The target was a HicB family antitoxin from a toxin-antitoxin system of Actinomycetes.

Target sequence: MSKAVGTPRLADRFSYSVSYSTDDGSFVATVAEFPSLSWIAEERRAAEDGLVAVVEEVLLDMEHSGESVPQPFGERVFSGKFNLRLPTSLHRELALRAEREHQSLNTVVVSLLSRRT

Starting nanobody, numbered sequentially along the chain: QVQLVESGGGSAQPGGSLRLSCAVSGSISRILLGGWFRQAPGKQRELVARIGSSGGSPNYADSVKGRFTISRDNGWNTVYLQSNSLKPEDSAVYYCNVLARLSPGSKYYMYWGQGTQVTVSS

In silico complex, binder last:
Amino acid sequence: MSKAVGTPRLADRFSYSVSYSTDDGSFVATVAEFPSLSWIAEERRAAEDGLVAVVEEVLLDMEHSGESVPQPFGERVFSGKFNLRLPTSLHRELALRAEREHQSLNTVVVSLLSRRT
Amino acid sequence: QVQLVESGGGSAQPGGSLRLSCAVSGSISRILLGGWFRQAPGKQRELVARIGSSGGSPNYADSVKGRFTISRDNGWNTVYLQSNSLKPEDSAVYYCNVLARLSPGSKYYMYWGQGTQVTVSS
Repeated sequence: MSKAVGTPRLADRFSYSVSYSTDDGSFVATVAEFPSLSWIAEERRAAEDGLVAVVEEVLLDMEHSGESVPQPFGERVFSGKFNLRLPTSLHRELALRAEREHQSLNTVVVSLLSRRT
Repeated sequence: QVQLVESGGGSAQPGGSLRLSCAVSGSISRILLGGWFRQAPGKQRELVARIGSSGGSPNYADSVKGRFTISRDNGWNTVYLQSNSLKPEDSAVYYCNVLARLSPGSKYYMYWGQGTQVTVSS
């Protein structure tokens, strides 16, 4: 076991986000691995820290009850491959674009997705 | 299905006390956390106090530490906030909440009460 730097606690390794909510008049933290959880605070950091504490309690309860905990999203392996189903008209438009641009269909799709993400 | 109903709010003089209660009802499998938040006009909602199921020490906002005490019964039927040495700055709507699941194995959600007004004279 390393003495200099240890692995952060599991609760610290999840994918947290904080945004301002006009409906709540405050910052709201969420976490991708537990989509039903949130925490509200006056400041961004306090919202995130509060949610980390909530997640820690949930993890302890899941461990006690024998439930499987989710793997942190950032620790999951993604191959970059998946199956996509499209409307036939969109498929044709993408294929015609690929022909016009001298690119594979895959390259055209990745290019378009990269602009919007 | 889950209802949280706050009571015990009202008016107090500086230095006075109020005991807030949050009645928790409905079909609930498990509660892990209970808490009190408050929101004053023109201000953001802030945590006041939080209490857990597992017996750890309650957590308090710095502004209320030593003056407010959160507690609950063992069955989570009621979550209390004993608010002593009240100041005008404590005037706000106080909301209780719980982190709970309705069935074994289901997701945990935050459930909120409707709020109760606390007004401390200037």

No experiments stand behind the structures or binding outcomes described here; all are computed predictions.

Round 1 changed the binder by L32F, R101Y and M110F, and the variant was predicted to bind more loosely than the starting design, which remained the template. Binder L32 had rested against target E57, V58 and D61, R101 had formed salt bridges with target D61 and E67, and M110 had touched target W39. The variant could not be placed reliably. Removing a positive charge beside acidic residues may have contributed, as may the added aromatic bulk.

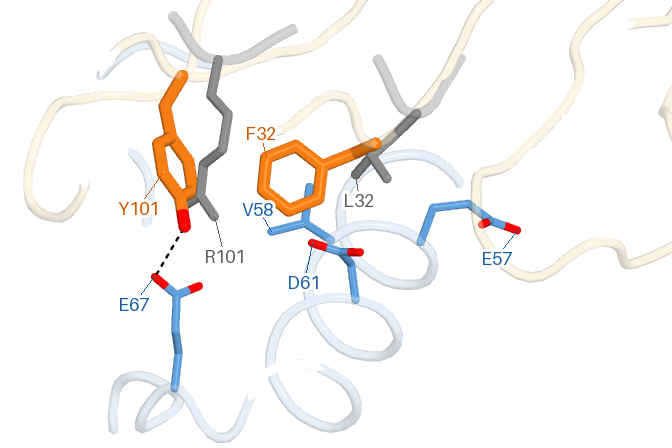
Binder changes L32F and R101Y near target E57, V58, D61 and E67, with old side chains gray, new ones orange and target residues blue. These views use one predicted model apiece and draw its polar contacts as dashes; the discussion ignores those that don't recur across predictions.

Round 2 made R101N, Y108Q and Y109S in CDR3, and of the two designs the template was the better predicted binder. Both tyrosines had contacted target S36, and Y108 had also met target V58 and hydrogen-bonded to D61. No dependable model of the new complex emerged, but smaller, neutral side chains would presumably sacrifice both aromatic surface and the R101 salt bridges.

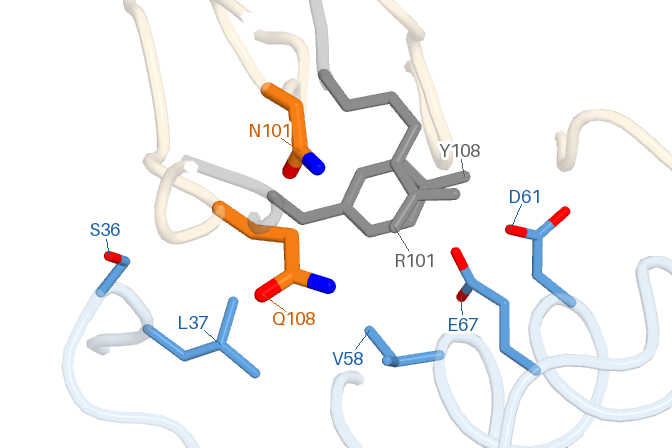
Binder Y108Q and R101N with target S36, L37, V58, D61 and E67.

Round 3 introduced L32P and K107H, giving a predicted affinity gain and a new template. In CDR1, P32 kept only target D61 among the leucine's partners, while H107 in CDR3 reached target P35 as well as S36. Elsewhere, binder R50 gained contact with target W39, and binder Y108 with target M62. These additions may have outweighed the lost packing, although neither change was tested alone.

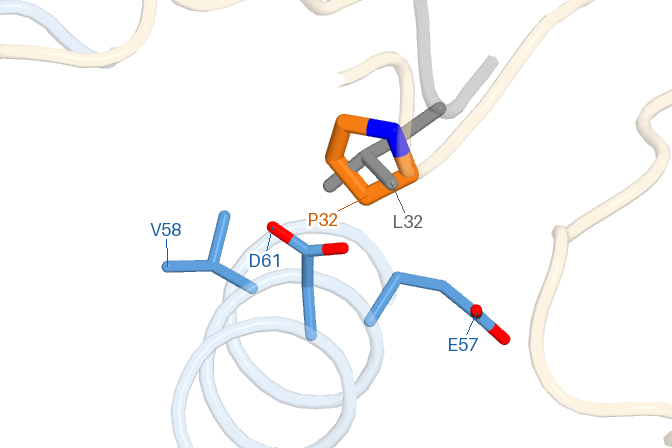
Binder L32P beside target E57, V58 and D61.

In round 4, the binder bearing P32K and G52H was predicted to hold the target far less well than the template. P32 had lain against target D61, and G52 in CDR2 had only grazed target E57. A lysine might seem suited to these acidic helix residues, but the variant's placement was too uncertain to show what either new side chain did.

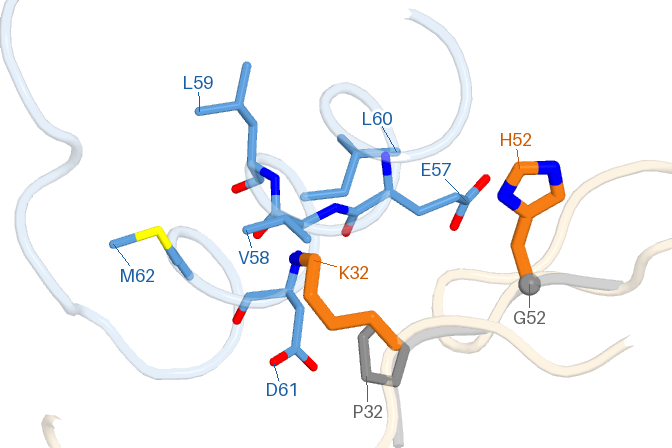
Binder P32K and G52H, laid onto the template's pose, with target E57, V58 and D61.

Round 5 combined L99A, Y108I and M110S, and computed binding was much looser than the template's. Binder L99 had brushed target L37, V54 and V58; Y108 had engaged target S36, V58, D61 and M62; and M110 had leaned on target W39. The new contacts could not be established. Shrinking all three CDR3 side chains together plausibly removed too much nonpolar surface.

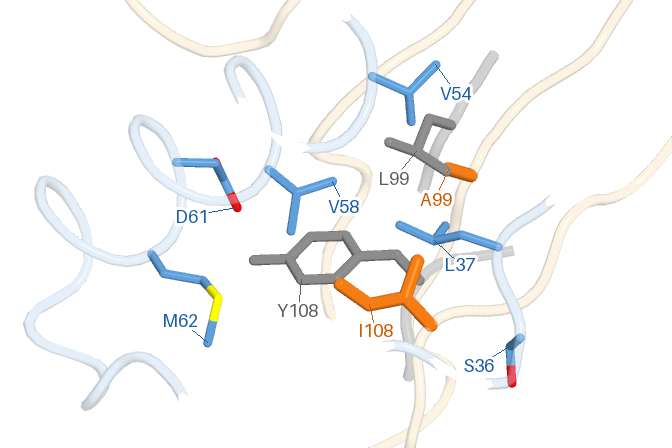
Binder Y108I and L99A with target S36, L37, V54, V58, D61 and M62.

Round 6 tested R30E, P32I and H107G, and the template was by far the better predicted binder. R30 in CDR1 had formed a salt bridge with target D61, whereas E30 put a negative charge beside it. I32 added contact with target V58, but G107 lost target P35 and scarcely reached S36. Binder L33 and R50 also lost their packing on target V54 and W39, respectively. Charge repulsion was a likely contributor, though it was not isolated.

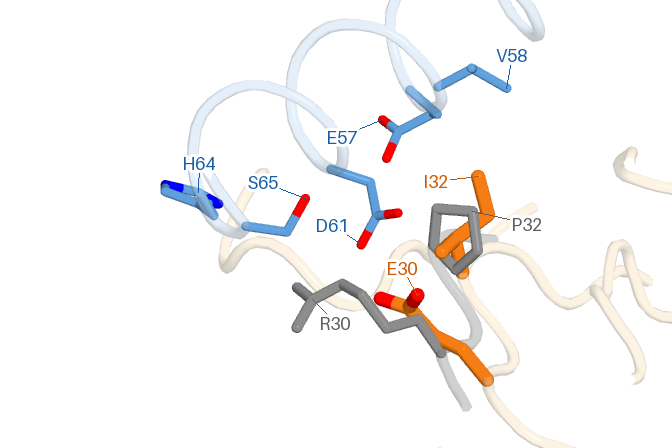
Binder P32I and R30E near target E57, V58, D61, H64 and S65.

Round 7 paired R30H with P32R and produced a large predicted affinity loss. Both original residues had contacted target D61, and the variant yielded no trustworthy bound arrangement. Histidine is shorter than arginine and mostly neutral, so it would probably replace the salt bridge poorly; an arginine at position 32 apparently did not compensate.

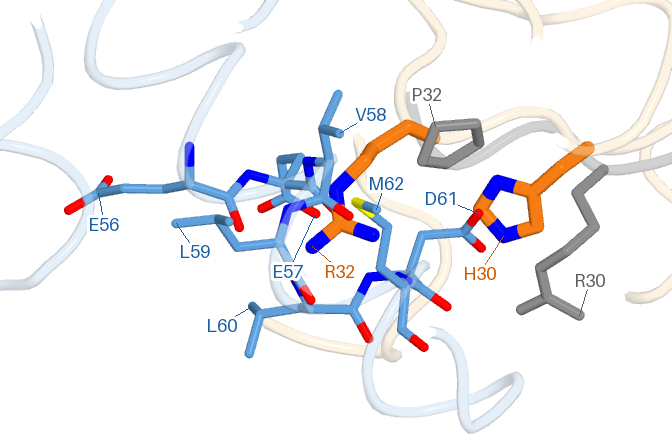
Binder P32R and R30H, laid onto the template's pose, along target E56 to M62.

In round 8, the binder carrying P32Y, R50S and L99S was expected to stick far more weakly than the template. P32 had met target D61, R50 in CDR2 had lain on target W39, and L99 had skimmed the target's L37, V54 and V58. Without a reliable model of the variant, crowding by the tyrosine and lost packing from the small, polar serines both remained possible causes.

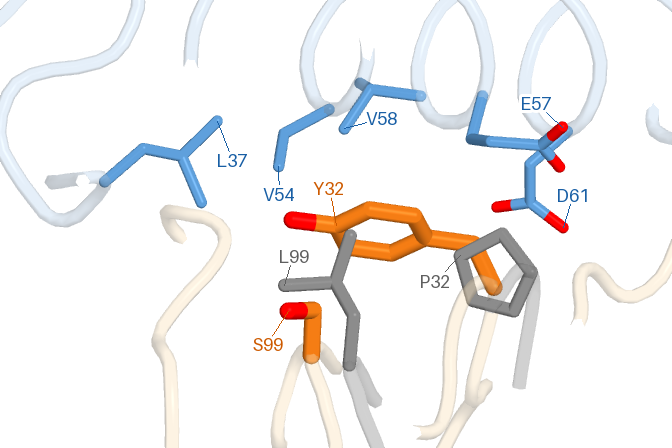
Binder P32Y and L99S with target L37, V54, E57, V58 and D61.

Round 9 made Y108L and Y109F, leaving modelled binding looser than the template's. L108 kept the backbone hydrogen bond to target S36 and the contact with V58 but lost D61 and M62, while F109 still touched S36. Binder P32 gained target V58 and binder S53 hydrogen-bonded to target D61, yet binder R50 and M110 both lost their packing on target W39. The decline may have reflected this wider rearrangement more than any single lost contact.

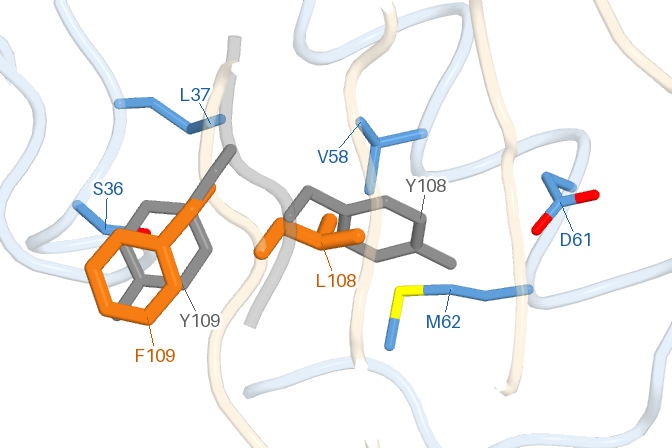
Binder Y108L and Y109F beside target S36, L37, V58, D61 and M62.

Round 10 brought P32H, L33K and S54R, and the prediction strongly favored the template. P32 had touched target D61, L33 had sat against target V54 and E57, and binder S54 had hydrogen-bonded to target E57 while contacting L60. The variant's position on the target was unresolved. A charge against the nonpolar target V54, or a long side chain in the serine's place, could have been hard to accommodate.

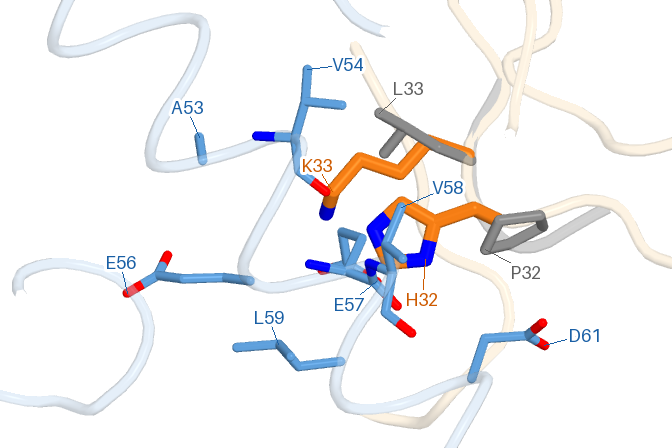
Binder P32H and L33K, laid onto the template's pose, with target V54, E57, V58 and D61.

Round 11 combined P32L, L33I and G52M for a predicted gain in affinity, and this variant became the template. The restored L32 again spanned target E57, V58 and D61, and I33 kept target V54 and E57. M52 packed against target A53 and E57, where glycine had offered almost nothing, and binder S53 and S54 gained backbone hydrogen bonds to E57. A closer fit along the helix probably outweighed two drawbacks: binder H107 lost target S36, and framework E46 approached the like-charged target E42.

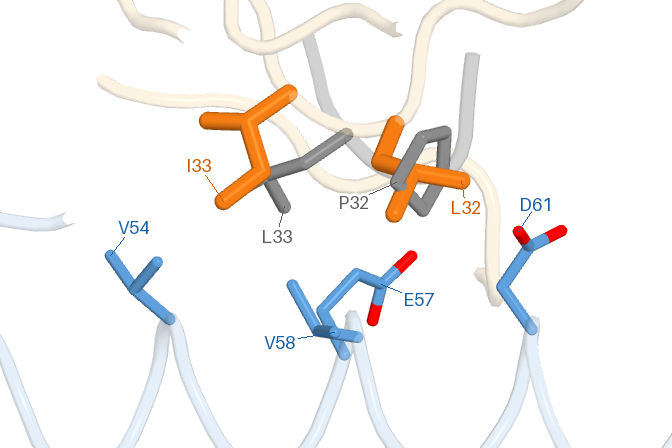
Binder P32L and L33I against target V54, E57, V58 and D61.

In round 12, the binder bearing Y108P was predicted to stick about as well as the template, which was retained. Proline preserved the backbone hydrogen bond to target S36 and the packing on V58 but gave up D61 and M62, while binder L99 gained target L37. In this setting, the tyrosine's ring and hydroxyl appeared dispensable.

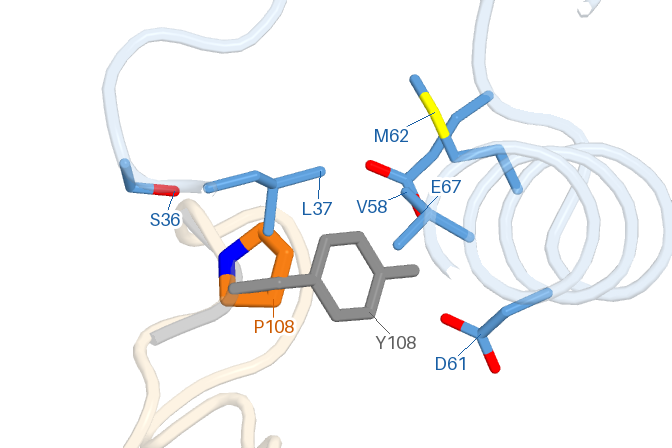
Binder Y108P with target S36, L37, V58, D61, M62 and E67.

Round 13 introduced R50I and M52Y, with computed binding roughly on par with the template, so neither was kept. I50 still contacted target W39 but lacked the arginine's hydrogen bond to the backbone of target G50. Y52 touched target E57 but no longer A53, and framework Q44 lost its hydrogen bond to the target G25 backbone. Continued packing on W39 and E57 may have been sufficient.

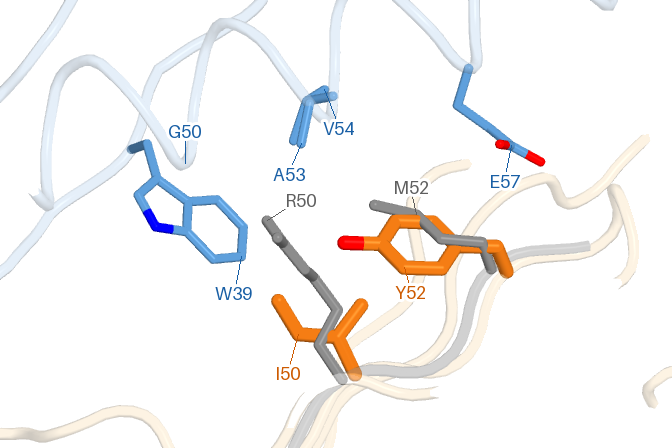
Binder R50I and M52Y near target W39, G50, A53, V54 and E57.

Round 14 tested M52W alone, and neither design was the clearly better predicted binder, so methionine stayed. Tryptophan covered the same target residues, A53 and E57. Binder H107 regained target S36, while binder R50 lost its hydrogen bond to target G50. The site seemed to accept several large side chains without rewarding bulk beyond methionine.

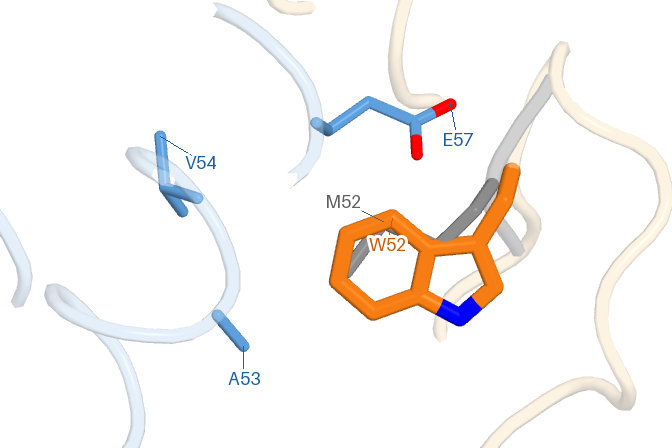
Binder M52W beside target A53, V54 and E57.

Round 15 made S53R in CDR2, which raised predicted affinity and was carried into the template. R53 retained the backbone hydrogen bond to target E57 but lost the one made by the serine side chain, and no new salt bridge appeared. The contacts therefore did not explain the gain, although longer-range attraction to the acidic helix was a possibility.

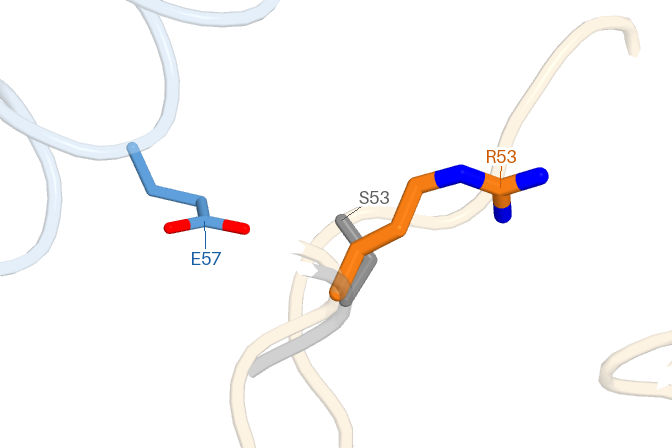
Binder S53R next to target E57.

In round 16, the binder with M110Q was expected to hold the target about as well as the template, and the change was not adopted. M110 had packed against target W39, whereas the more polar glutamine only brushed target S38 and W39. Binder F37, L47 and R50 also lay against that tryptophan and may have made the methionine less important.

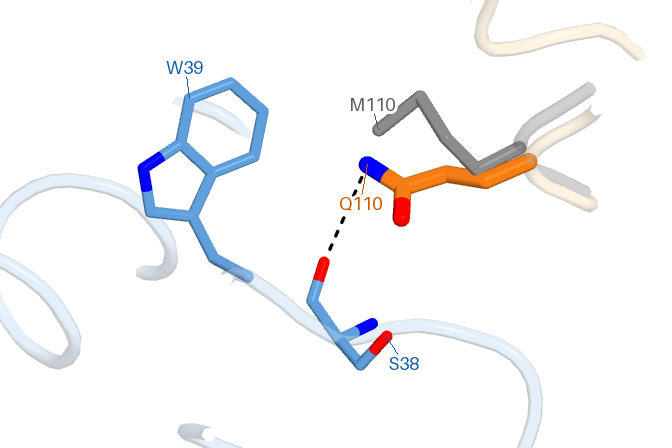
Binder M110Q with target S38 and W39.

The best design was the one from round 15, differing from the start by L33I, G52M, S53R and K107H. It was predicted to bind far better than the starting nanobody, and its interface was modelled with moderate confidence.

Final sequence: QVQLVESGGGSAQPGGSLRLSCAVSGSISRILIGGWFRQAPGKQRELVARIMRSGGSPNYADSVKGRFTISRDNGWNTVYLQSNSLKPEDSAVYYCNVLARLSPGSHYYMYWGQGTQVTVSS

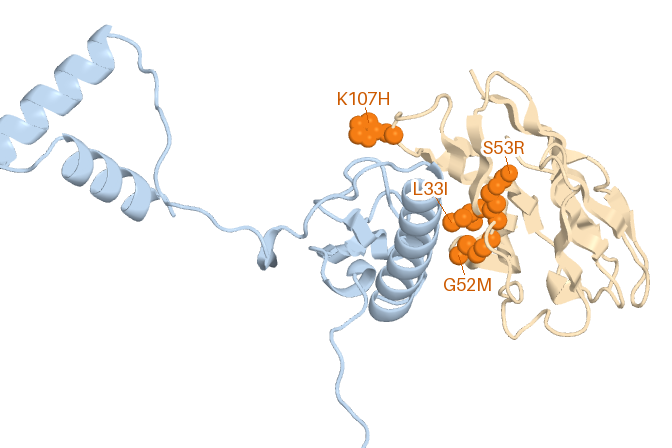
The whole final complex, with the target pale blue, the binder pale orange and side chains that differ from the start as orange spheres.

Overall, the predictions favored positive charge and nonpolar packing along the target's acidic helix. Binder R30 and R101 paired with target D61, R101 also reached target E67, and arginine at binder position 53 was the only change to help when tested alone. Aliphatic L32 and I33 covered the helix around target V54 and V58, although proline at 32 also appeared in an improved design. Methionine or an aromatic residue suited position 52, beside the backbone hydrogen bonds from binder residues 53 and 54 to target E57. A second patch gathered binder F37, L47, R50 and M110 around target W39, while the backbone at binder position 108 held target S36. Positions 50, 108 and 110 each tolerated some substitution.

The predictions disfavored designs that removed R30 or R101, placed an acid beside target D61, put aromatic or basic residues at binder position 32, or trimmed several packing side chains at once. Each of these occurred alongside other changes, so their individual costs remained uncertain.